# Mutations in a minibinder against an Acidobacteriota cytochrome c domain protein

The starting design was a helical, 77-residue minibinder modelled against a cytochrome c domain-containing protein from an Acidobacteriota bacterium.

Target sequence: MIWRAGVIALLAASAGIMAAPAELQSQPAAAAQKSREIYQSVYNGWKWWHVYCFRCHGTNAVGTTLAPDLTDPNGKLPLKEFLRIVQNGSDDGTMQSWAKLLDEKQITQLYTYVRARADKVLPPGRPDEVGPNGGPWIPPKGWPRQP

Starting binder sequence: SLEEMEKLKEYLRKNFKKMSEEEFLSILRKYGASEEDLEEYKKKFKIQKDFTEKEIEFFIRSILAIIFPDVFFDYIQ

Computed backbone of the complex, before any changes:
Amino acid sequence: MIWRAGVIALLAASAGIMAAPAELQSQPAAAAQKSREIYQSVYNGWKWWHVYCFRCHGTNAVGTTLAPDLTDPNGKLPLKEFLRIVQNGSDDGTMQSWAKLLDEKQITQLYTYVRARADKVLPPGRPDEVGPNGGPWIPPKGWPRQP
Amino acid sequence: SLEEMEKLKEYLRKNFKKMSEEEFLSILRKYGASEEDLEEYKKKFKIQKDFTEKEIEFFIRSILAIIFPDVFFDYIQ
């Protein structure tokens, strides 16, 4: 029967299954690396938030009488606009320019932190302590959604 | 420790404007700053003559946060 000879040939060809595409073999490692990069960006953003921003915008980015709540879902900004405002200061002059103290990498990290709070995927508190068993926060799968 | 952080804070507040770049980087290295942090803080120190008094205070705060992270973030001012 031709099928039995074909099965033997498929078993010999199945040695090619051991050479699965690099994309498939690297998917778990790539996902883990992206998760660590997202975590690190949020952690660094939380750090710079509590150096530069929290006195006016509050701990956990919830705002004060001096500056708005940045966790409001109705007030979300795209990254480009966030960068412009932080680099130049607010259009009405109530917030100073931060360009001398914060580079674009740091401002992007601040944005990622603010987004995590506003998207409600990061609870209040330190990102290294609000995850499972009081450990590091774990970014949700698929977060952040499309830039 | 908190005591060490407060001593560095007061030393920087008193001496920042008269400190050379070499002295500044020496302090950061003494307290264990990474080579990446040294390079980033070197760039910011080069423009420090343009800092307002408020910007100097934020710059000093950022230094304390990278050198004494656990103490600083438990003791946020």

Binder helix 3 lay along the target's Lys100–Gln106 stretch. Helix 4 covered target Trp48, Val51, Tyr52, Trp98 and Leu101, while helix 5 reached target Trp46, His50, Phe54 and Arg126. All structures and effects were computed, not measured by experiment. Each variant was made from the running best, initially the starting design, and compared with it.

## Ser26Glu/Gln48Phe

Variant Ser26Glu/Gln48Phe was predicted to lower affinity. Neither position, in helices 2 and 3 respectively, touched the target consistently before or after. Binder Phe59 lost contact with target Leu101, but the contacts offered no clear explanation.

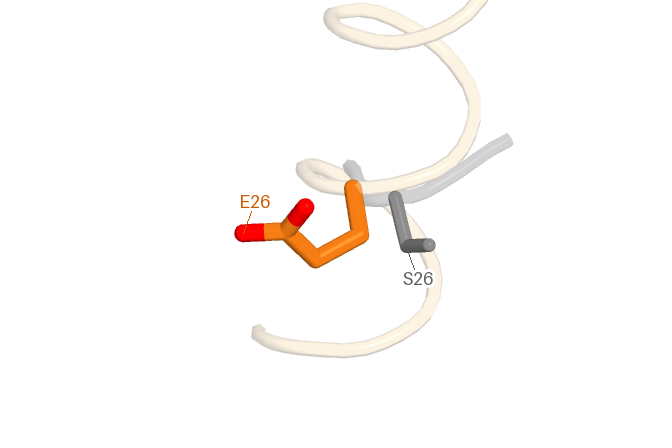
Ser26Glu has no target residue near enough to draw; close-ups show old side chains in gray, new ones in orange and target residues in blue. The close-ups each come from a single predicted structure, whose polar contacts are dashed; a bond that most other predictions lack is treated as absent in the text.

## Glu40Leu/Ala65Glu/Gln77Leu

The Glu40Leu/Ala65Glu/Gln77Leu variant was modelled as a far weaker binder than the running best. No reliable bound arrangement emerged, leaving the cause uncertain. Binder Glu40 had sat near like-charged target Asp103, and terminal Gln77 had been free. Ala65 had grazed target Val51, a nonpolar neighbour that may not suit a carboxylate.

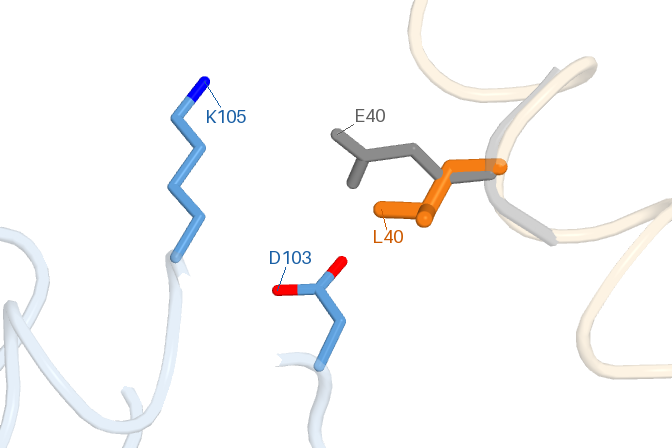
Glu40Leu, overlaid on the earlier design's pose, with target Asp103 and Lys105.

## Lys44Leu/Asp50Tyr/Phe72Tyr

The predicted grip of Lys44Leu/Asp50Tyr/Phe72Tyr was much looser than before. This variant could not be placed confidently either. Binder Lys44 had hydrogen-bonded to target Gln106 and the Leu101 backbone, which a leucine side chain cannot do. Binder Asp50 had made a backbone hydrogen bond to target Lys100, and Phe72 had rested against target Val51.

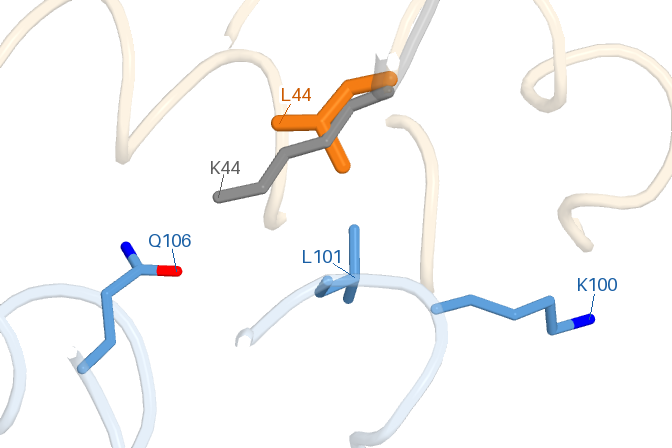
Lys44Leu, overlaid on the earlier design's pose, with target Lys100, Leu101 and Gln106.

## Ala65Leu/Phe72Leu

The computed binding call for Ala65Leu/Phe72Leu was a large loss. In helix 4, Leu65 reached target Lys47 and Val51, but in helix 5, Leu72 lost the phenylalanine's contact with Val51. Added bulk at one position apparently did not replace the ring at the other.

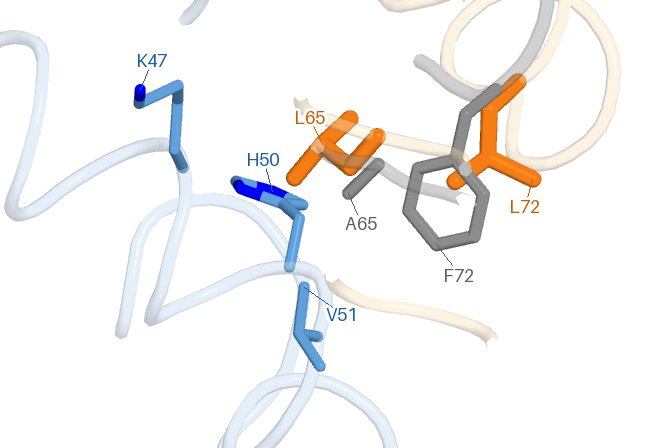
Ala65Leu and Phe72Leu with target Lys47, His50 and Val51.

## Lys44Met/Ala65Trp

The change Lys44Met/Ala65Trp was predicted to loosen the binder's hold greatly. No dependable complex was obtained. Methionine lacks the amine suited to hydrogen bonding with target Leu101 and Gln106, and tryptophan may have crowded target Val51.

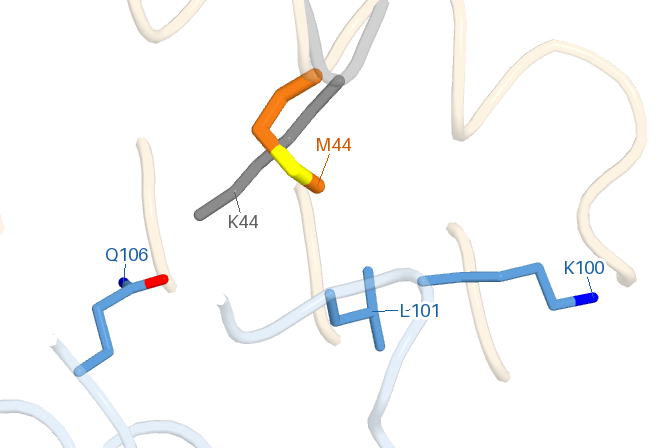
Lys44Met, overlaid on the earlier design's pose, with target Lys100, Leu101 and Gln106.

## Lys54Met/Phe59Tyr/Phe73Leu

Given Lys54Met/Phe59Tyr/Phe73Leu, the binder was expected to bind worse. Position 54 still only brushed target Gln96, and Tyr59 largely withdrew from target Leu101. Leu73 kept target Trp46 and Lys47 but lost His50, suggesting that a ring spanned this patch better. Helix 3 also lost contacts with target Lys100, Lys105 and Gln106.

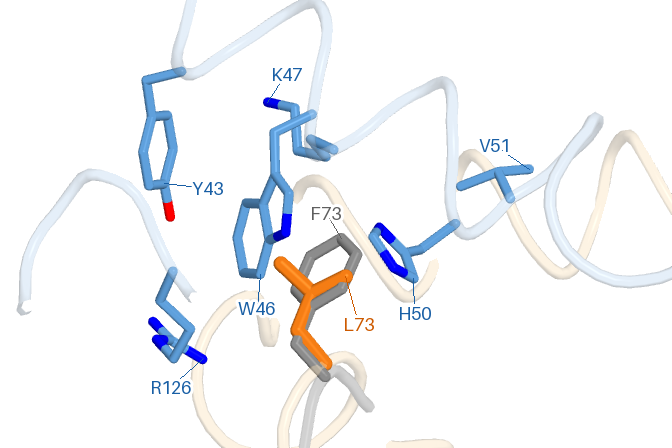
Phe73Leu with target residues including Trp46, Lys47 and His50.

## Phe51Met/Glu55Leu/Phe73Ile

Variant Phe51Met/Glu55Leu/Phe73Ile was annotated as lowering predicted affinity. Met51, in the loop after helix 3, lost the ring's contacts with target Lys100 and Leu101. Leu55 kept Leu101 but could not form the salt bridge to Lys100, which also lost its hydrogen bond from binder Asp50. Ile73 retained target Trp46 and His50 but not Lys47.

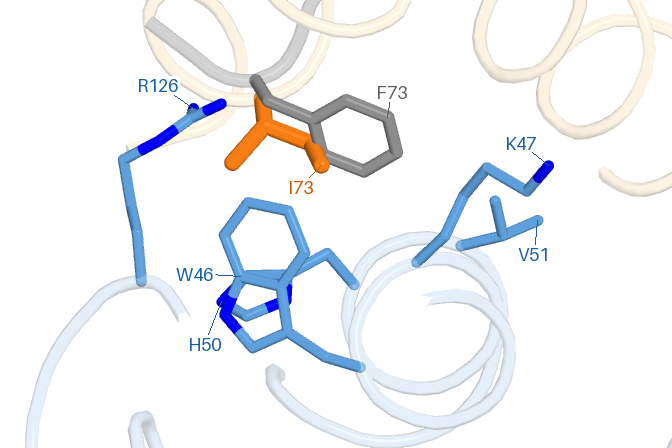
Phe73Ile with target residues including Trp46, Lys47 and His50.

## Glu36Asp/Arg61Phe/Ile76Trp

The Glu36Asp/Arg61Phe/Ile76Trp variant was predicted to be a weaker binder than the running best. The shorter Asp36 lost the salt bridge to target Lys105. Phe61 lay against target Arg55, removing a like-charge pairing but giving up hydrogen bonds to the target's His50 and Val51 backbone. Trp76 kept target Phe54 and lost His50. These effects could not be separated.

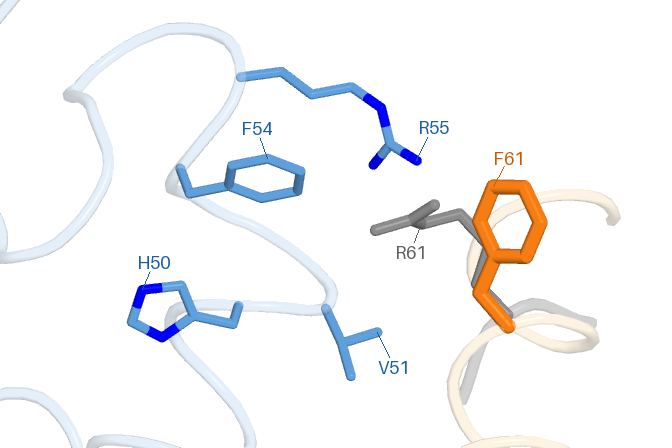
Arg61Phe with target His50, Val51, Phe54 and Arg55.

## Phe58Trp/Ile66Leu

The modelled grip of Phe58Trp/Ile66Leu was looser than before. In helix 4, Trp58 met the same target residues as phenylalanine had: Tyr52, Trp98 and Leu101. Leu66 lost the contact with target Trp48. Either that loss or a poorer fit of the larger ring may have been responsible.

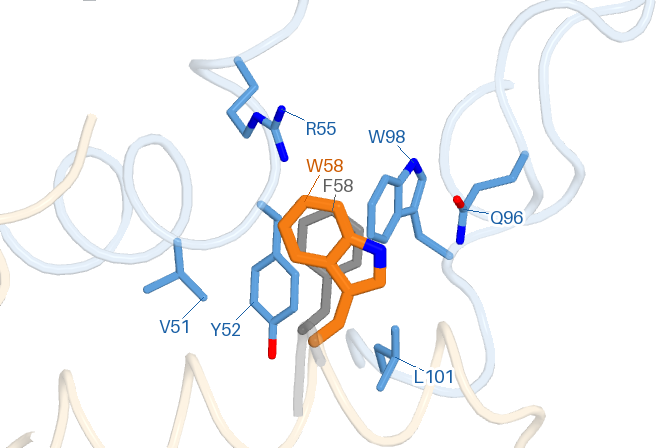
Phe58Trp with target residues including Tyr52, Trp98 and Leu101.

## Phe51Gln/Gln77Trp

The predicted binding call for Phe51Gln/Gln77Trp was a large loss. Polar Gln51 scarcely reached target Lys100 and left Leu101, while Trp77 found no stable partner. Binder Ile47, Asp50 and Phe59 also lost their contacts there, though Lys44 and Gln48 gained polar ones. The Phe51 ring had probably helped seat the binder on this target loop.

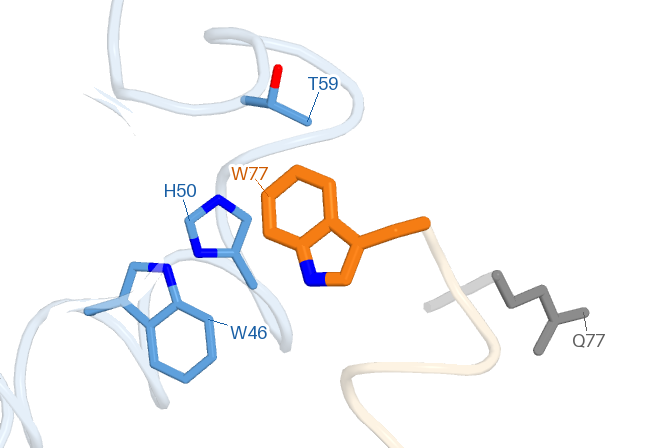
Gln77Trp, with the old binder overlaid on the new pose, beside target Trp46, His50 and Thr59.

## Arg61Tyr/Phe72Tyr

The change Arg61Tyr/Phe72Tyr was predicted to tighten the binder's hold, and it became the running best. Tyr61 gave up the arginine's backbone hydrogen bonds and lay against target Arg55, replacing likely repulsion with a ring suited to a cation. Tyr72 kept target Val51 and added a hydrogen bond to the target's His50 backbone. The earlier loss with Phe72Tyr had therefore probably involved its companion mutations.

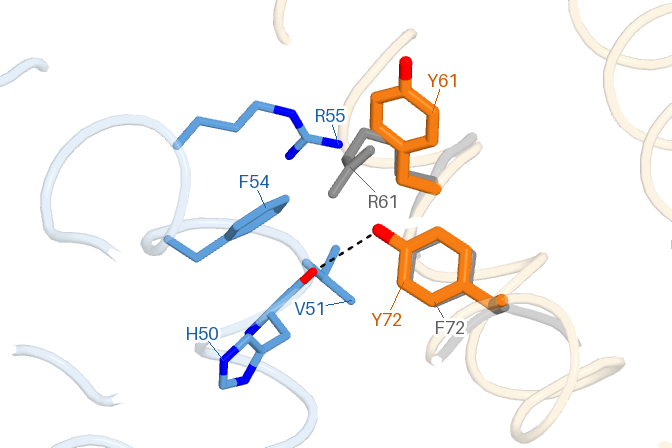
Arg61Tyr and Phe72Tyr with target His50, Val51, Phe54 and Arg55.

## Glu40Asp/Asp50Glu/Ile66Thr

Given Glu40Asp/Asp50Glu/Ile66Thr, the binder was expected to bind better, and this variant became the running best. Asp40 formed a salt bridge with target Lys105, where glutamate had lacked a stable partner. Glu50 preserved the backbone hydrogen bond to target Lys100. Thr66 traded contact with target Trp48 for a hydrogen bond to target Lys47, which binder Ala65 now also met. The new polar pairings plausibly outweighed reduced packing at binder Phe59 and Tyr61.

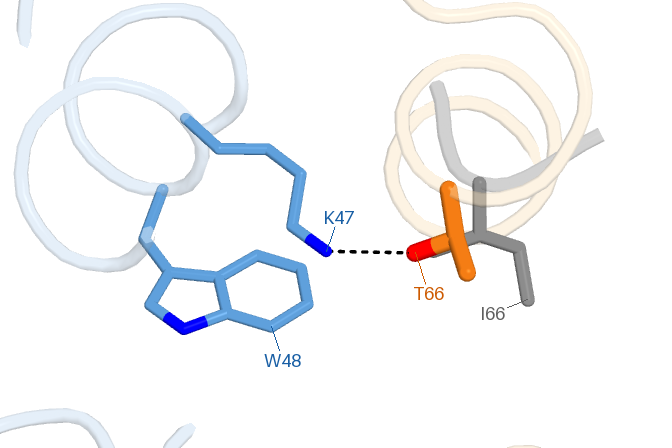
Ile66Thr with target Lys47 and Trp48.

## Tyr41Phe/Phe58Asn

Variant Tyr41Phe/Phe58Asn was predicted to lower affinity sharply. Position 41, in helix 3, lost only a marginal contact with target Trp48. Asn58 kept target Tyr52 but lost Trp98 and Leu101, probably leaving this hydrophobic patch underfilled. Binder Asp40 also lost its salt bridge.

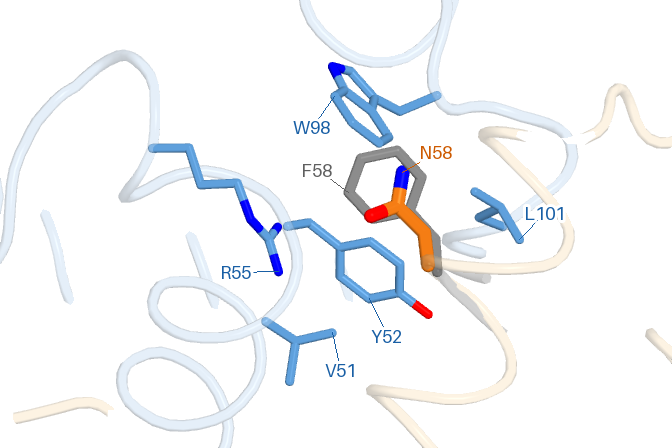
Phe58Asn with target residues including Tyr52, Trp98 and Leu101.

## Tyr72Phe/Gln77Lys

The Tyr72Phe/Gln77Lys variant was modelled as a weaker binder than the running best. Without the hydroxyl, Phe72 lost the hydrogen bond to target His50 and only skimmed target Val51. Position 77 remained free. This supported a role for the hydroxyl, although an effect of Lys77 was not excluded.

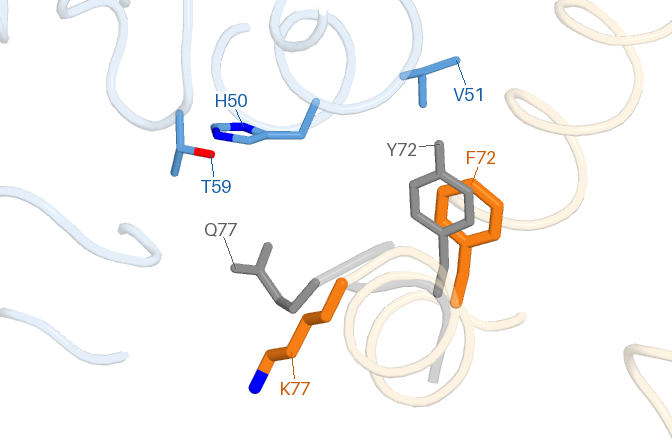
Tyr72Phe and Gln77Lys with target His50, Val51 and Thr59.

## Ile47Lys/Phe58His/Phe73Tyr

The predicted grip of Ile47Lys/Phe58His/Phe73Tyr was about the same as before, and the mutations were not kept. Binder Lys47 only grazed target Ala99 and Lys100, where isoleucine had rested against the latter. His58 retained target Tyr52, Trp98 and Leu101, and Tyr73 retained target Trp46 and His50. Both sites seemed to tolerate more polar rings.

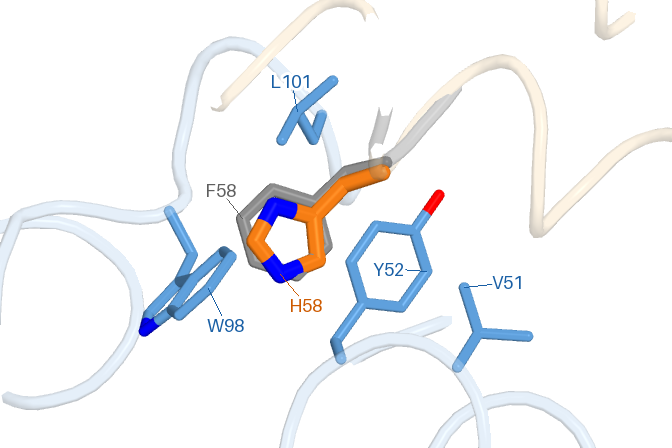
Phe58His with target Val51, Tyr52, Trp98 and Leu101.

## Glu55Ala/Gln77Glu

The computed binding call for Glu55Ala/Gln77Glu was a loss. Ala55 still met target Leu101 but lost the salt bridge to target Lys100. Binder Glu50 took over that bridge while losing its backbone hydrogen bond, apparently an incomplete substitute. Glu77 had no stable partner, and binder Tyr72 lost its hydrogen bond.

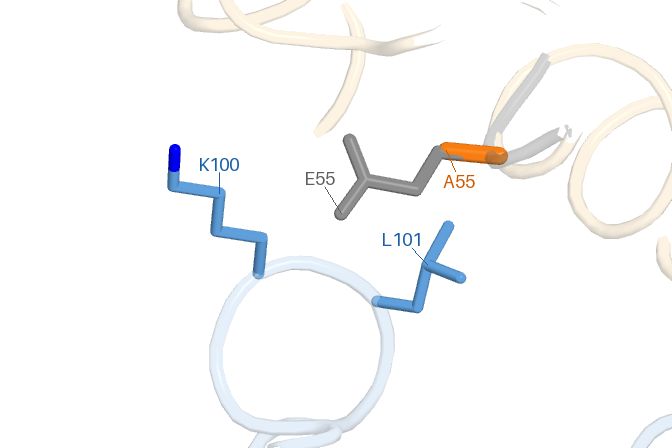
Glu55Ala with target Lys100 and Leu101.

## Lys54Leu/Tyr61Phe/Ala65Gln

The change Lys54Leu/Tyr61Phe/Ala65Gln left the predicted hold about the same and was not kept. Leu54 lost a hydrogen bond to target Gln96, and binder Asp40 and Thr66 lost their polar pairings. Perhaps in compensation, Phe61 sat closer against target Arg55, and Gln65 added target Val51 to its contact with target Lys47.

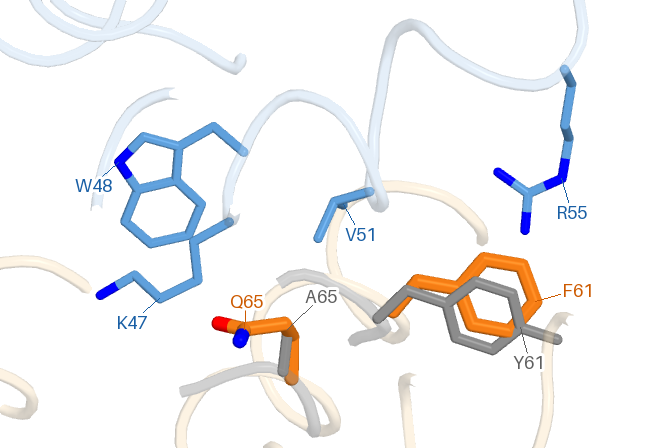
Ala65Gln and Tyr61Phe with target Lys47, Trp48, Val51 and Arg55.

## The final design and the target's preferences

The overall best carried Glu40Asp/Asp50Glu/Arg61Tyr/Ile66Thr/Phe72Tyr. Its interface was modelled with confidence, and it was predicted to bind far better than the starting design.

Final binder sequence: SLEEMEKLKEYLRKNFKKMSEEEFLSILRKYGASEEDLEDYKKKFKIQKEFTEKEIEFFIYSILATIFPDVYFDYIQ

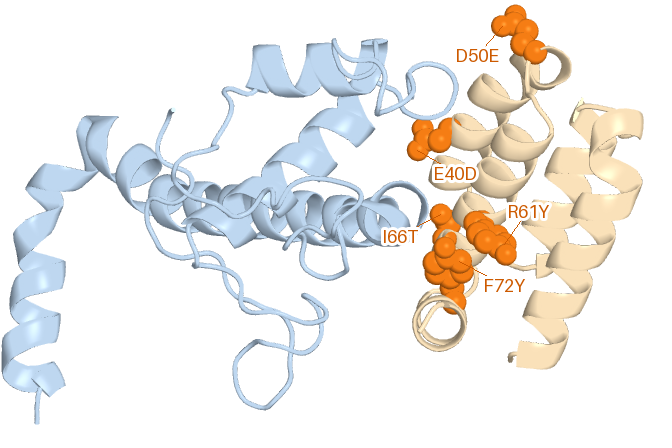
The final complex, with the target in pale blue, the binder in pale orange and side chains differing from the start as orange spheres.

Because mutations were always combined, individual preferences remained inferences. The predictions favored a framework of binder rings: Phe51 against target Lys100 and Leu101, phenylalanine or histidine at 58 against target Tyr52, Trp98 and Leu101, and phenylalanine or tyrosine at 73 against target Trp46 and His50. They also favored Tyr72 for hydrogen bonding to the target's His50 backbone, and an uncharged ring at 61 near target Arg55.

Around these rings, the predictions favored polar partners: binder Asp40 for target Lys105, Glu55 for target Lys100, Thr66 for target Lys47, and Lys44 for target Gln106 and the Leu101 backbone. They argued against nonpolar residues at 44, uncharged ones at 55, and loss of the ring at 51, 58, 72 or 73. Tryptophan at 58 and glutamate, leucine or tryptophan at 65 appeared only in variants predicted to be weaker, whereas alanine and glutamine both seemed acceptable at 65.